# Shaping a minibinder for a DMP19 domain protein

The target is a DNA mimic protein DMP19 C-terminal domain-containing protein from Undibacterium sp. YM2, possibly just one domain of it. Its binding site combines helical surfaces with neighbouring loops.

Target sequence: MSSREEMKKFIPVPDSIFAESDAHLVFESIYFHLLKLFDHQILSPELIDEYPDFPESAKTAWYLWHFAMEVSSSGLPDYLSNHCSSVQQIKLTRHALAVVAADELKMLLDAAIPFARDVAKEYGEFSVFPQDVWFEQFDVSSSWPEPDLIAETSLRLAGLPLSSLVGTYLRAHREELQCKGGGGV

Starting binder, 69 residues: MERLERIAEKKLEKVADKSPELAERLIEMVEKGSSKEEIVDVIYKHVEETGDLELLYNGLFFVEYEFAR

Backbone model:
């Protein structure tokens, strides 16, 4: 976790990041900025929510980069079964998808939430779940009528489509990310 | 911890699918006791050459797990 007793401080995003012509490169660059701030700690991405100094747009980028990397690599069902996220992280990611208007991905995640909620109620936090329960719920479960289609669709949408939406959102929040007025809320 | 270990192994497999050489180097560096910083630098250098952000994520996940266990 943070190595300091005081809250982790947000370092403003440099102007040069917003010179990128492609929105998805803005997203990529801001994620690299955040990754350095967290000393490459990616195992508990929801912890950024505990740092009130971080702007909401930075938190949105952080949650969605983790989501994008997991889903574009393995698809949404596999993302949920791999336990790269907590129930809290999934809730924050769902909100972030809405914020960047990634509506189809949000709909797919919403379809998965009943399974995540039911498993979390039975087993507690995701980090201690039996993997077999997740695989059977998401990979072969009849409760998910089209798990292969959901995996394929989410994998495609989590790539360039999502990264472009996030980059566009981040451009729109440039002043916040540059800390105009020390966190300009 | 057993579940996180399985996930980390899957991440290493994803690295190996794209670059068996990088995956082998990461394992070797961990086994030889290289610092986290040195291993992270190797991953970033490879990603700078390839542009593969999924490989960055999967490699970092593996390394973070190895240094957390």
């Amino acid at each position: 976790m943070s190595s300091r007793e005081e809250m982790k401080k947000f370092i403003p995003v440099p102007d040069s990041i917003f010179a990128e012509s492609d929105a998805h490169l803005v997203f990529e660059s801001i994620y690299f900025h955040l990754l350095k701030l967290f000393d490459h700690q990616i195992l508990s991405p929801e912890l950024i929510d505990e740092y009130p100094d971080f702007p909401e747009s930075a938190k949105t980028a952080w949650y969605l980069w983790h989501f994008a990397m997991e889903v574009s690599s393995s698809g949404l069902p596999d993302y949920l079964s791999n336990h790269c996220s907590s129930v809290q992280q999934i809730k924050l990611t769902r909100h972030a998808l809405a914020v960047v208007a990634a509506d189809e991905l949000k709909m797919l995640l919403d379809a998965a939430i009943p399974f995540a909620r039911d498993v979390a109620k039975e087993y507690g936090e995701f980090s201690v779940f039996p993997q077999d329960v997740w695989f059977e719920q998401f990979d072969v479960s009849s409760s998910w009528p089209e798990p292969d289609l959901i995996a394929e669709t989410s994998l495609r949408l989590a790539g360039l489509p999502l990264s472009s939406l996030v980059g566009t959102y981040l451009r729109a929040h440039r002043e916040e990310l540059q800390c105009k007025g020390g966190g300009g809320v | 911890m057993e579940r996180l270990e399985r996930i980390a192994e899957k991440k290493l497999e994803k690295v190996a699918d794209k670059s068996p050489e990088l995956a082998e180097r990461l394992i070797e560096m961990v086994e030889k006791g290289s610092s986290k910083e040195e291993i992270v630098d190797v991953i970033y250098k490879h990603v700078e050459e390839t542009g593969d952000l999924e490989l960055l994520y999967n490699g970092l996940f593996f390394v973070e797990y190895e240094f957390a266990r």

On the target, the site includes a loop from Asp39 to Leu43, a helical patch around Glu28 and Phe32, and a stretch from Trp65 to Ser74. The binder meets it with helices 1, 3 and 4.

All structures and binding outcomes here are computer predictions, not measurements. Each candidate makes substitutions in the baseline, the best binder so far, and is compared with it.

## Helix 1 and the target's Glu70

Problem: What do p.Lys11Val and p.Leu60Ile do together? Binder Lys11, on helix 1, forms a salt bridge with target Glu70, while Leu60, on helix 4, grazes target Leu35 and Ile42.

Solution: The candidate ranks far lower, and the baseline stays. No reliable binding pose emerges. Valine cannot form the salt bridge, a plausible cause, though the two substitutions are not separated here.

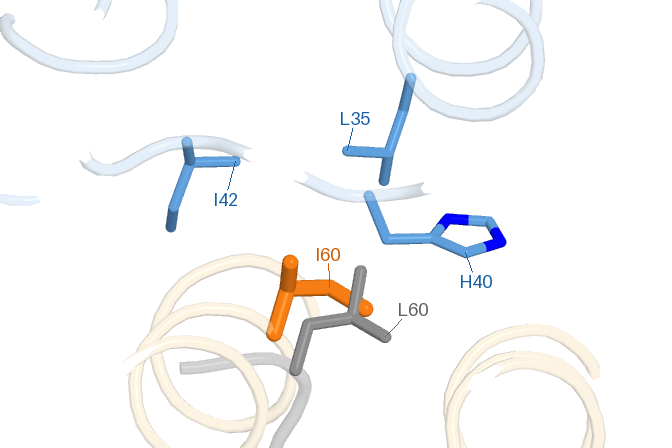
The binder's p.Leu60Ile beside target Leu35, His40 and Ile42, with the old side chain gray, the new one orange and target residues blue. Here and below, any dashes link polar atoms that lie close in one sampled model; the text counts only contacts that most of the models share.

Problem: Can histidine alone, p.Lys11His, stand in for the lysine that pairs with target Glu70?

Solution: Predicted affinity decreases sharply, again without a dependable pose, and the lysine stays. Histidine is shorter and mostly uncharged at neutral pH, so this position probably needs both reach and positive charge.

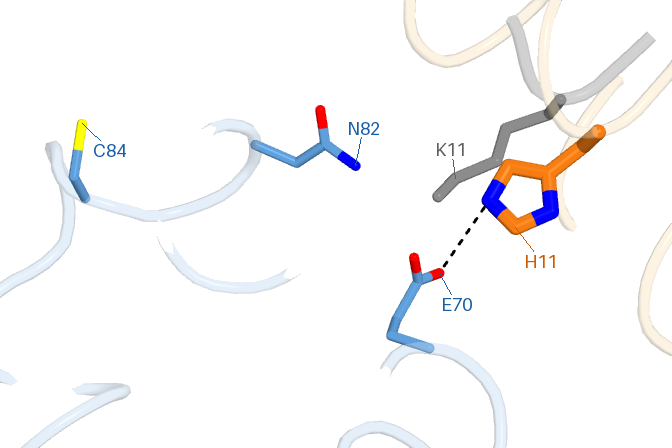
The binder's p.Lys11His with target Glu70, Asn82 and Cys84.

## Along the target's Asp39–Leu43 loop

Problem: How does p.Tyr44Glu with p.Glu64Asp fare? On binder helix 3, Tyr44 packs against and hydrogen-bonds to target His40. On helix 4, Glu64 lies against target Gln41, Ile42 and Leu43.

Solution: This is a far better predicted binder and becomes the baseline. Glu44 keeps a hydrogen bond to target His40, which binder Leu60 now also touches. Asp64 still packs against target Gln41 and Leu43 and adds hydrogen bonds to the backbone of Ile42 and Leu43. The shorter side chain may place its carboxylate neatly against the loop's amides, but either substitution could drive the gain.

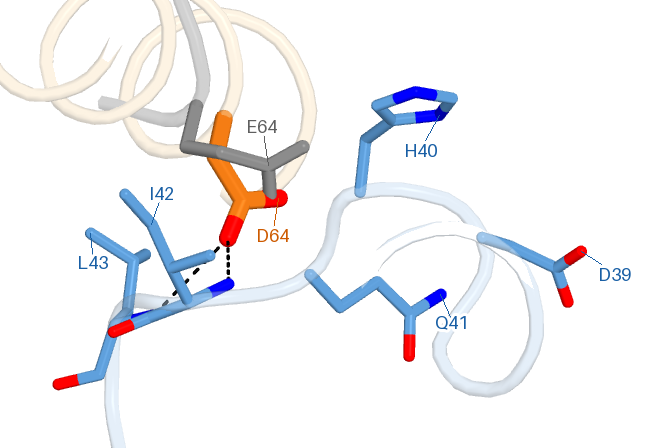
The binder's p.Glu64Asp with the target loop from Asp39 to Leu43.

Problem: What follows from p.Ile7Val, p.Val40Lys and p.Asp64Thr? Binder Ile7 (helix 1) rests on target Asn82, Val40 (helix 3) rests on target His40, and Asp64 bonds to the loop's backbone.

Solution: The candidate ranks far lower and is dropped. With no trustworthy pose, the cause is uncertain. Threonine may be unable to reproduce aspartate's backbone bonds, and both other substitutions alter packing residues.

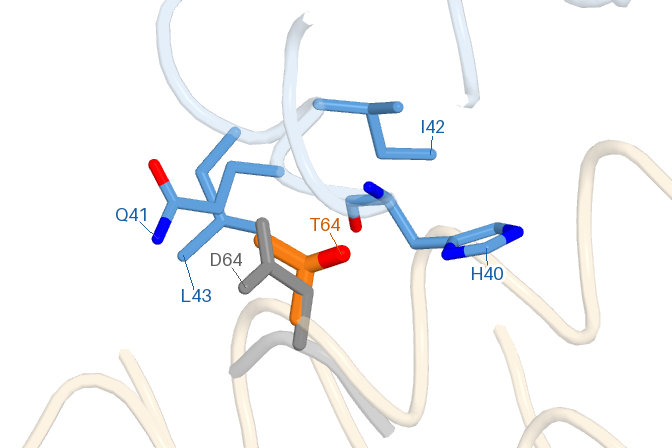
The binder's p.Asp64Thr, overlaid on the earlier design's pose, with target His40, Gln41, Ile42 and Leu43.

Problem: What about p.Asp41Glu with p.Phe61Met? Binder Asp41, on helix 3, has no consistent target contact. Phe61, on helix 4, packs against target Ile42 and Leu43.

Solution: The modelled interaction gets much weaker, so neither is kept. Binder Glu41 still finds no steady partner, and Met61 touches target Ile42 but loses Leu43. A flexible methionine probably covers this hydrophobic pair less well than a broad ring.

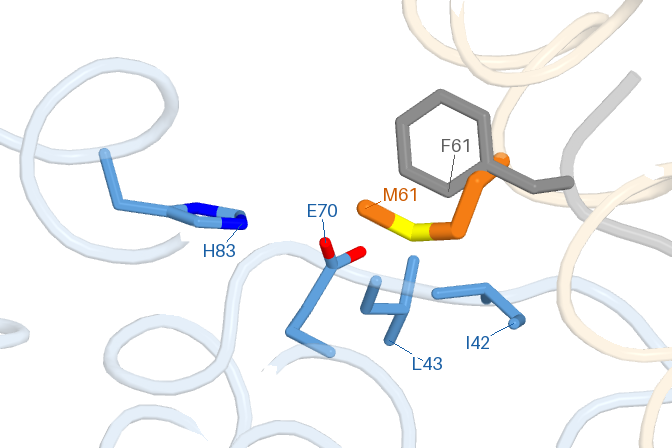
The binder's p.Phe61Met with target Ile42, Leu43, Glu70 and His83.

## Helix 4 and its flanking helices

Problem: How do p.Lys10Arg, p.Leu53Lys and p.Asn58Asp combine? Binder Lys10 (helix 1) brushes target Gln131 and Phe135. On helix 4, Leu53 packs against target Glu28, Phe32 and Trp65, while Asn58 has no regular partner.

Solution: Predicted affinity increases, and all three enter the baseline. Lys53 forms a salt bridge with target Glu28, Arg10 hydrogen-bonds to target Asn82, and Asp58 makes no steady contact. Binder Lys14 also gains a bond to target Ser73, and binder Tyr57 packs against target Trp65. Placing a positive charge beside an acid is an appealing explanation, though untested on its own.

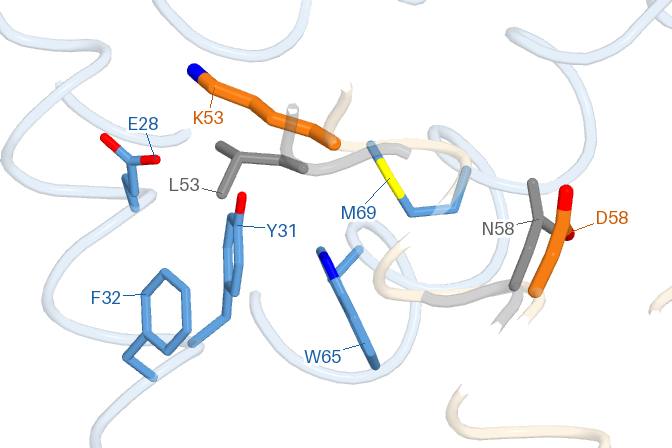
The binder's p.Leu53Lys and p.Asn58Asp with target Glu28, Tyr31, Phe32, Trp65 and Met69.

Problem: What happens with p.Lys53Pro, p.Glu54Val and p.Phe61Met, all on helix 4? Lys53 pairs with target Glu28, Glu54 touches and hydrogen-bonds to target Ser73, and Phe61 covers target Ile42 and Leu43.

Solution: The result is a much poorer predicted binder, and the baseline holds. Pro53 only skims the target, Met61 again misses target Leu43, and Val54 packs against target Ser72 and Ser73. Binder Asp58 gains a bond to that Ser73, while binder Lys14 and Lys36 each lose one to the target. The missing salt bridge and ring are plausible causes, and proline may also disturb the helix.

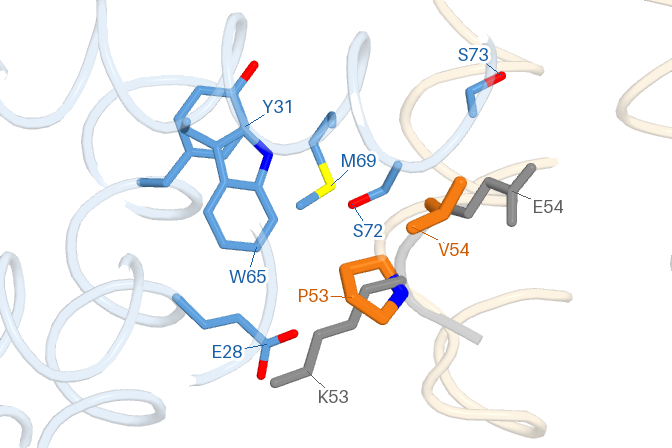
The binder's p.Glu54Val and p.Lys53Pro with target Glu28, Tyr31, Trp65, Met69, Ser72 and Ser73.

Problem: Does p.Arg3Lys matter? Arg3, on binder helix 1, lightly touches target Asn82, His83, Ser85 and Phe126.

Solution: The candidate ranks about level, and arginine stays. Lys3 hydrogen-bonds to target Ser85, but an exposed bond at the rim may offer little over a bond to water.

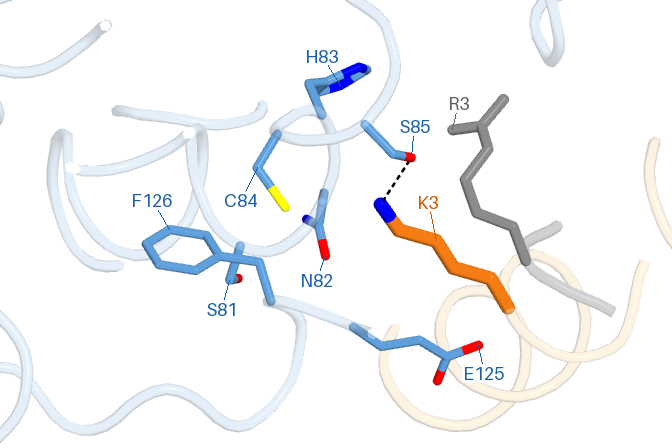
The binder's p.Arg3Lys with target Ser81 to Ser85, Glu125 and Phe126.

Problem: How does helix 4 take p.Leu56Phe, p.Asp64Glu and p.Ala68Tyr? Leu56 packs against target Phe32, Asp64 bonds to the backbone of target Ile42 and Leu43, and Ala68 just reaches that Leu43.

Solution: The modelled interaction gets weaker, and none is carried forward. Phe56 adds target Leu35 and Tyr68 packs against target Leu43, but Glu64 lacks the backbone bonds. Binder Lys36 and Glu44 also lose their bonds to target His40. New packing apparently fails to repay the lost polar contacts.

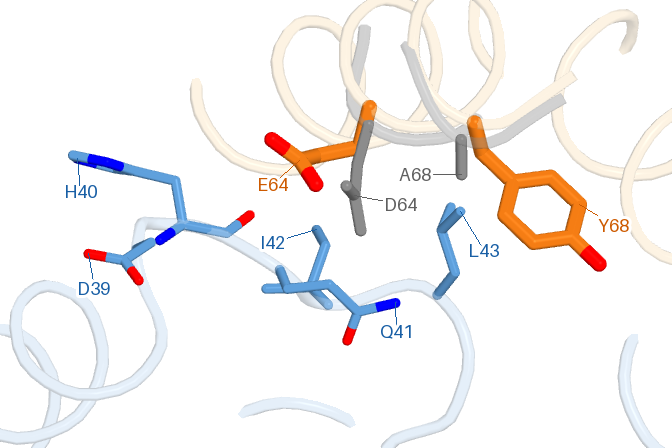
The binder's p.Asp64Glu and p.Ala68Tyr with target Asp39 to Leu43.

Problem: What does p.Val47Leu change on binder helix 3, where Val47 has no lasting target contact?

Solution: Predicted affinity is essentially unchanged, so valine remains. Leu47 reaches target Phe32, but this may add little because binder Leu56 already packs there.

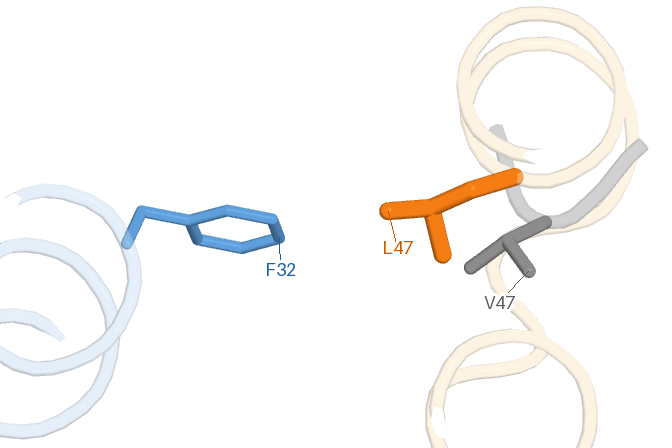
The binder's p.Val47Leu with target Phe32.

Problem: Where do p.Lys11Glu and p.Tyr65Phe lead? Lys11 makes the salt bridge to target Glu70, and binder Tyr65, on helix 4, lies against target Leu43.

Solution: This candidate ranks far lower, has no convincing pose and is set aside. Glu11 would face another negative charge. That likely matters more than losing tyrosine's hydroxyl, given the earlier histidine result at position 11.

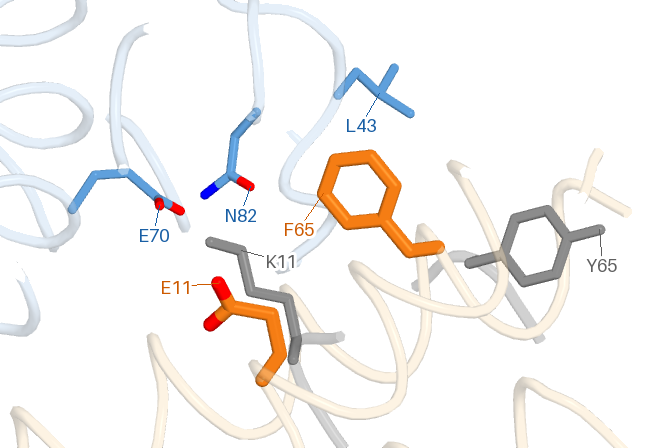
The binder's p.Tyr65Phe and p.Lys11Glu with target Leu43, Glu70 and Asn82.

## The target's serines and neighbouring loops

Problem: What does p.Glu54Val do by itself? Binder Glu54 packs against and hydrogen-bonds to target Ser73.

Solution: The modelled interaction gets stronger, and Val54 joins the baseline. It packs against target Ser72 and Ser73, while binder Asp58 bonds to Ser73. Binder Lys14 trades its Ser73 bond for packing on target Ser74, Lys53 gains target Phe32, and Tyr65 leaves target Leu43. A compact nonpolar group seems to fit here, and removing an acid may suit an acid-rich target. The earlier triple substitution evidently masked this benefit.

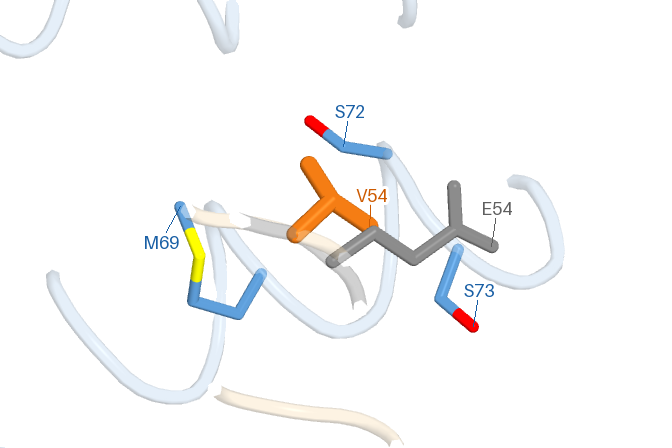
The binder's p.Glu54Val with target Met69, Ser72 and Ser73.

Problem: How about p.Arg3Met with p.Val54Thr? Arg3 now grazes target Asn82, Cys84, Glu125 and Ser127, while Val54 sits on target Ser72 and Ser73.

Solution: It is a poorer predicted binder and is not kept. Met3 packs against target Phe126, Thr54 keeps both serine contacts, and binder Lys53 shifts from target Phe32 to Met69. The contacts offer no clear explanation, though lost charge at position 3 or added polarity at 54 could contribute.

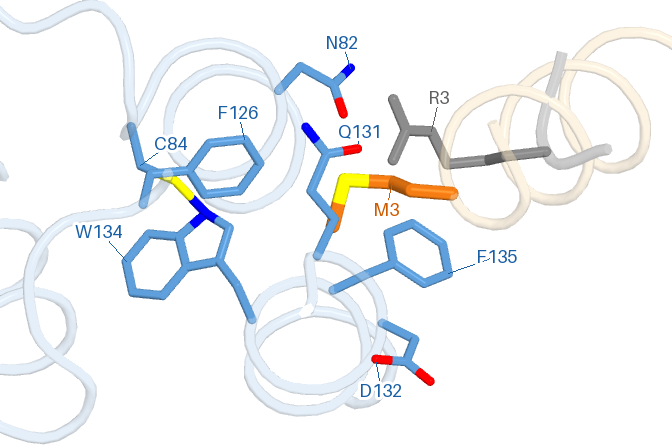
The binder's p.Arg3Met with target Asn82, Cys84, Phe126, Gln131, Asp132, Trp134 and Phe135.

Problem: What is the effect of p.Val40Leu, where binder Val40 packs against target His40?

Solution: Predicted affinity decreases, and valine stays. Leu40 still touches the histidine, but binder Lys36 loses its packing and backbone bond there. The larger side chain may crowd this corner.

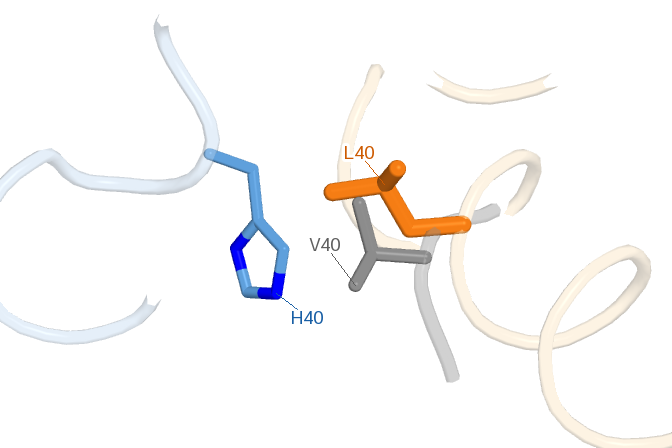
The binder's p.Val40Leu with target His40.

Problem: How does p.Arg3Lys fare alongside p.Asp64Asn? Arg3 sits loosely near target Asn82, and Asp64 bonds to the backbone of target Ile42 and Leu43.

Solution: The ranking barely moves, leaving the baseline in place. Lys3 bonds to the backbone of target Ser81 and Asn82, and Asn64 to that of target His40 and Ile42. Short length and backbone bonding may therefore matter more than charge at 64. Binder Lys36 loses target His40 here too, so that loss is not always costly.

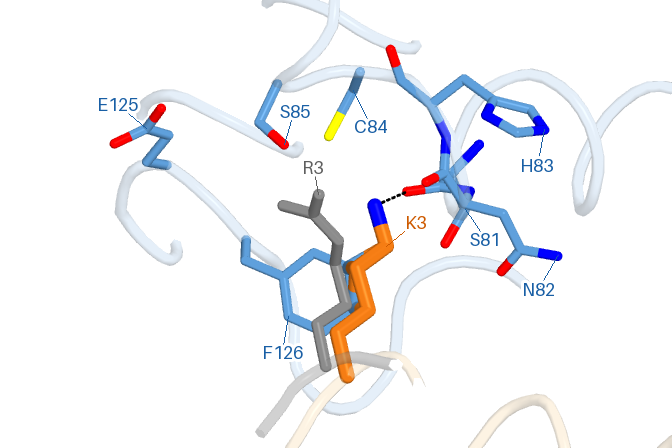
The binder's p.Arg3Lys with target Ser81, Asn82, His83, Cys84, Ser85, Glu125 and Phe126.

Problem: What comes of p.Lys36Ile with p.Phe61Val? Binder Lys36, on helix 3, packs against target His40 and bonds to the backbone of Asp39 and His40. Phe61 touches target Ile42, Leu43 and His83.

Solution: The modelled interaction gets far weaker, and both are discarded. Ile36 has no steady contact, Val61 keeps only target Ile42, and binder Lys14, Tyr57 and Leu60 each lose a partner. Losing both the backbone bonds and the ring probably loosens the wider interface.

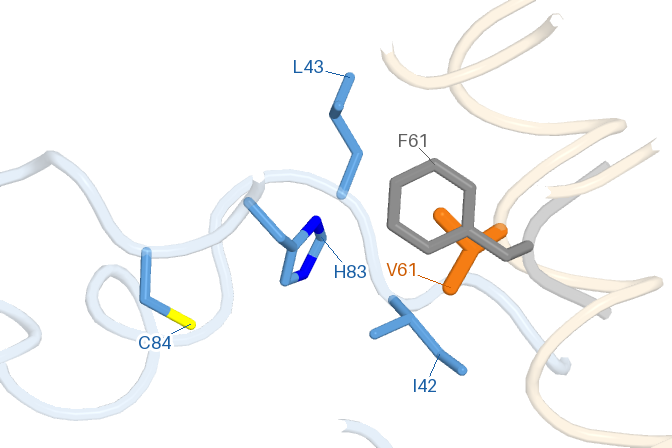
The binder's p.Phe61Val with target Ile42, Leu43, His83 and Cys84.

## What the target wants

The best design carries p.Lys10Arg, p.Tyr44Glu, p.Leu53Lys, p.Glu54Val, p.Asn58Asp and p.Glu64Asp. It ranks far above the start, with a confidently predicted interface.

Final binder: MERLERIAERKLEKVADKSPELAERLIEMVEKGSSKEEIVDVIEKHVEETGDKVLLYDGLFFVDYEFAR

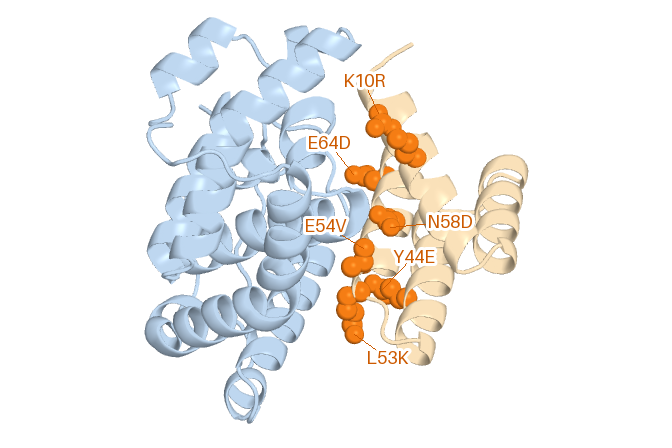
The whole final complex, with the target pale blue, the binder pale orange and side chains that differ from the start as orange spheres.

The predictions favor long, positive side chains facing the target's acids: binder Lys11 at Glu70 above all, and probably Lys53 at Glu28. In the middle, binder Tyr57, never varied, packs against target Ile42, Trp65, Met69 and Glu70, flanked by binder Leu56 and Leu60. Binder Phe61 supplies a ring across target Ile42 and Leu43.

At the target's loop, the predictions favor a short hydrogen-bonding residue, Asp or Asn, at binder position 64, with binder Lys36, a compact Val40 and Glu44 around target His40. Beside the target's serines, they favor a small nonpolar residue at binder position 54, with Asp58 bonding nearby.

They disfavor replacing binder Lys11 or enlarging Val40 and, less certainly because other substitutions came along, removing the Phe61 ring, putting proline at 53 or lengthening residue 64. New contacts at binder positions 3 and 47 bring no clear predicted gain.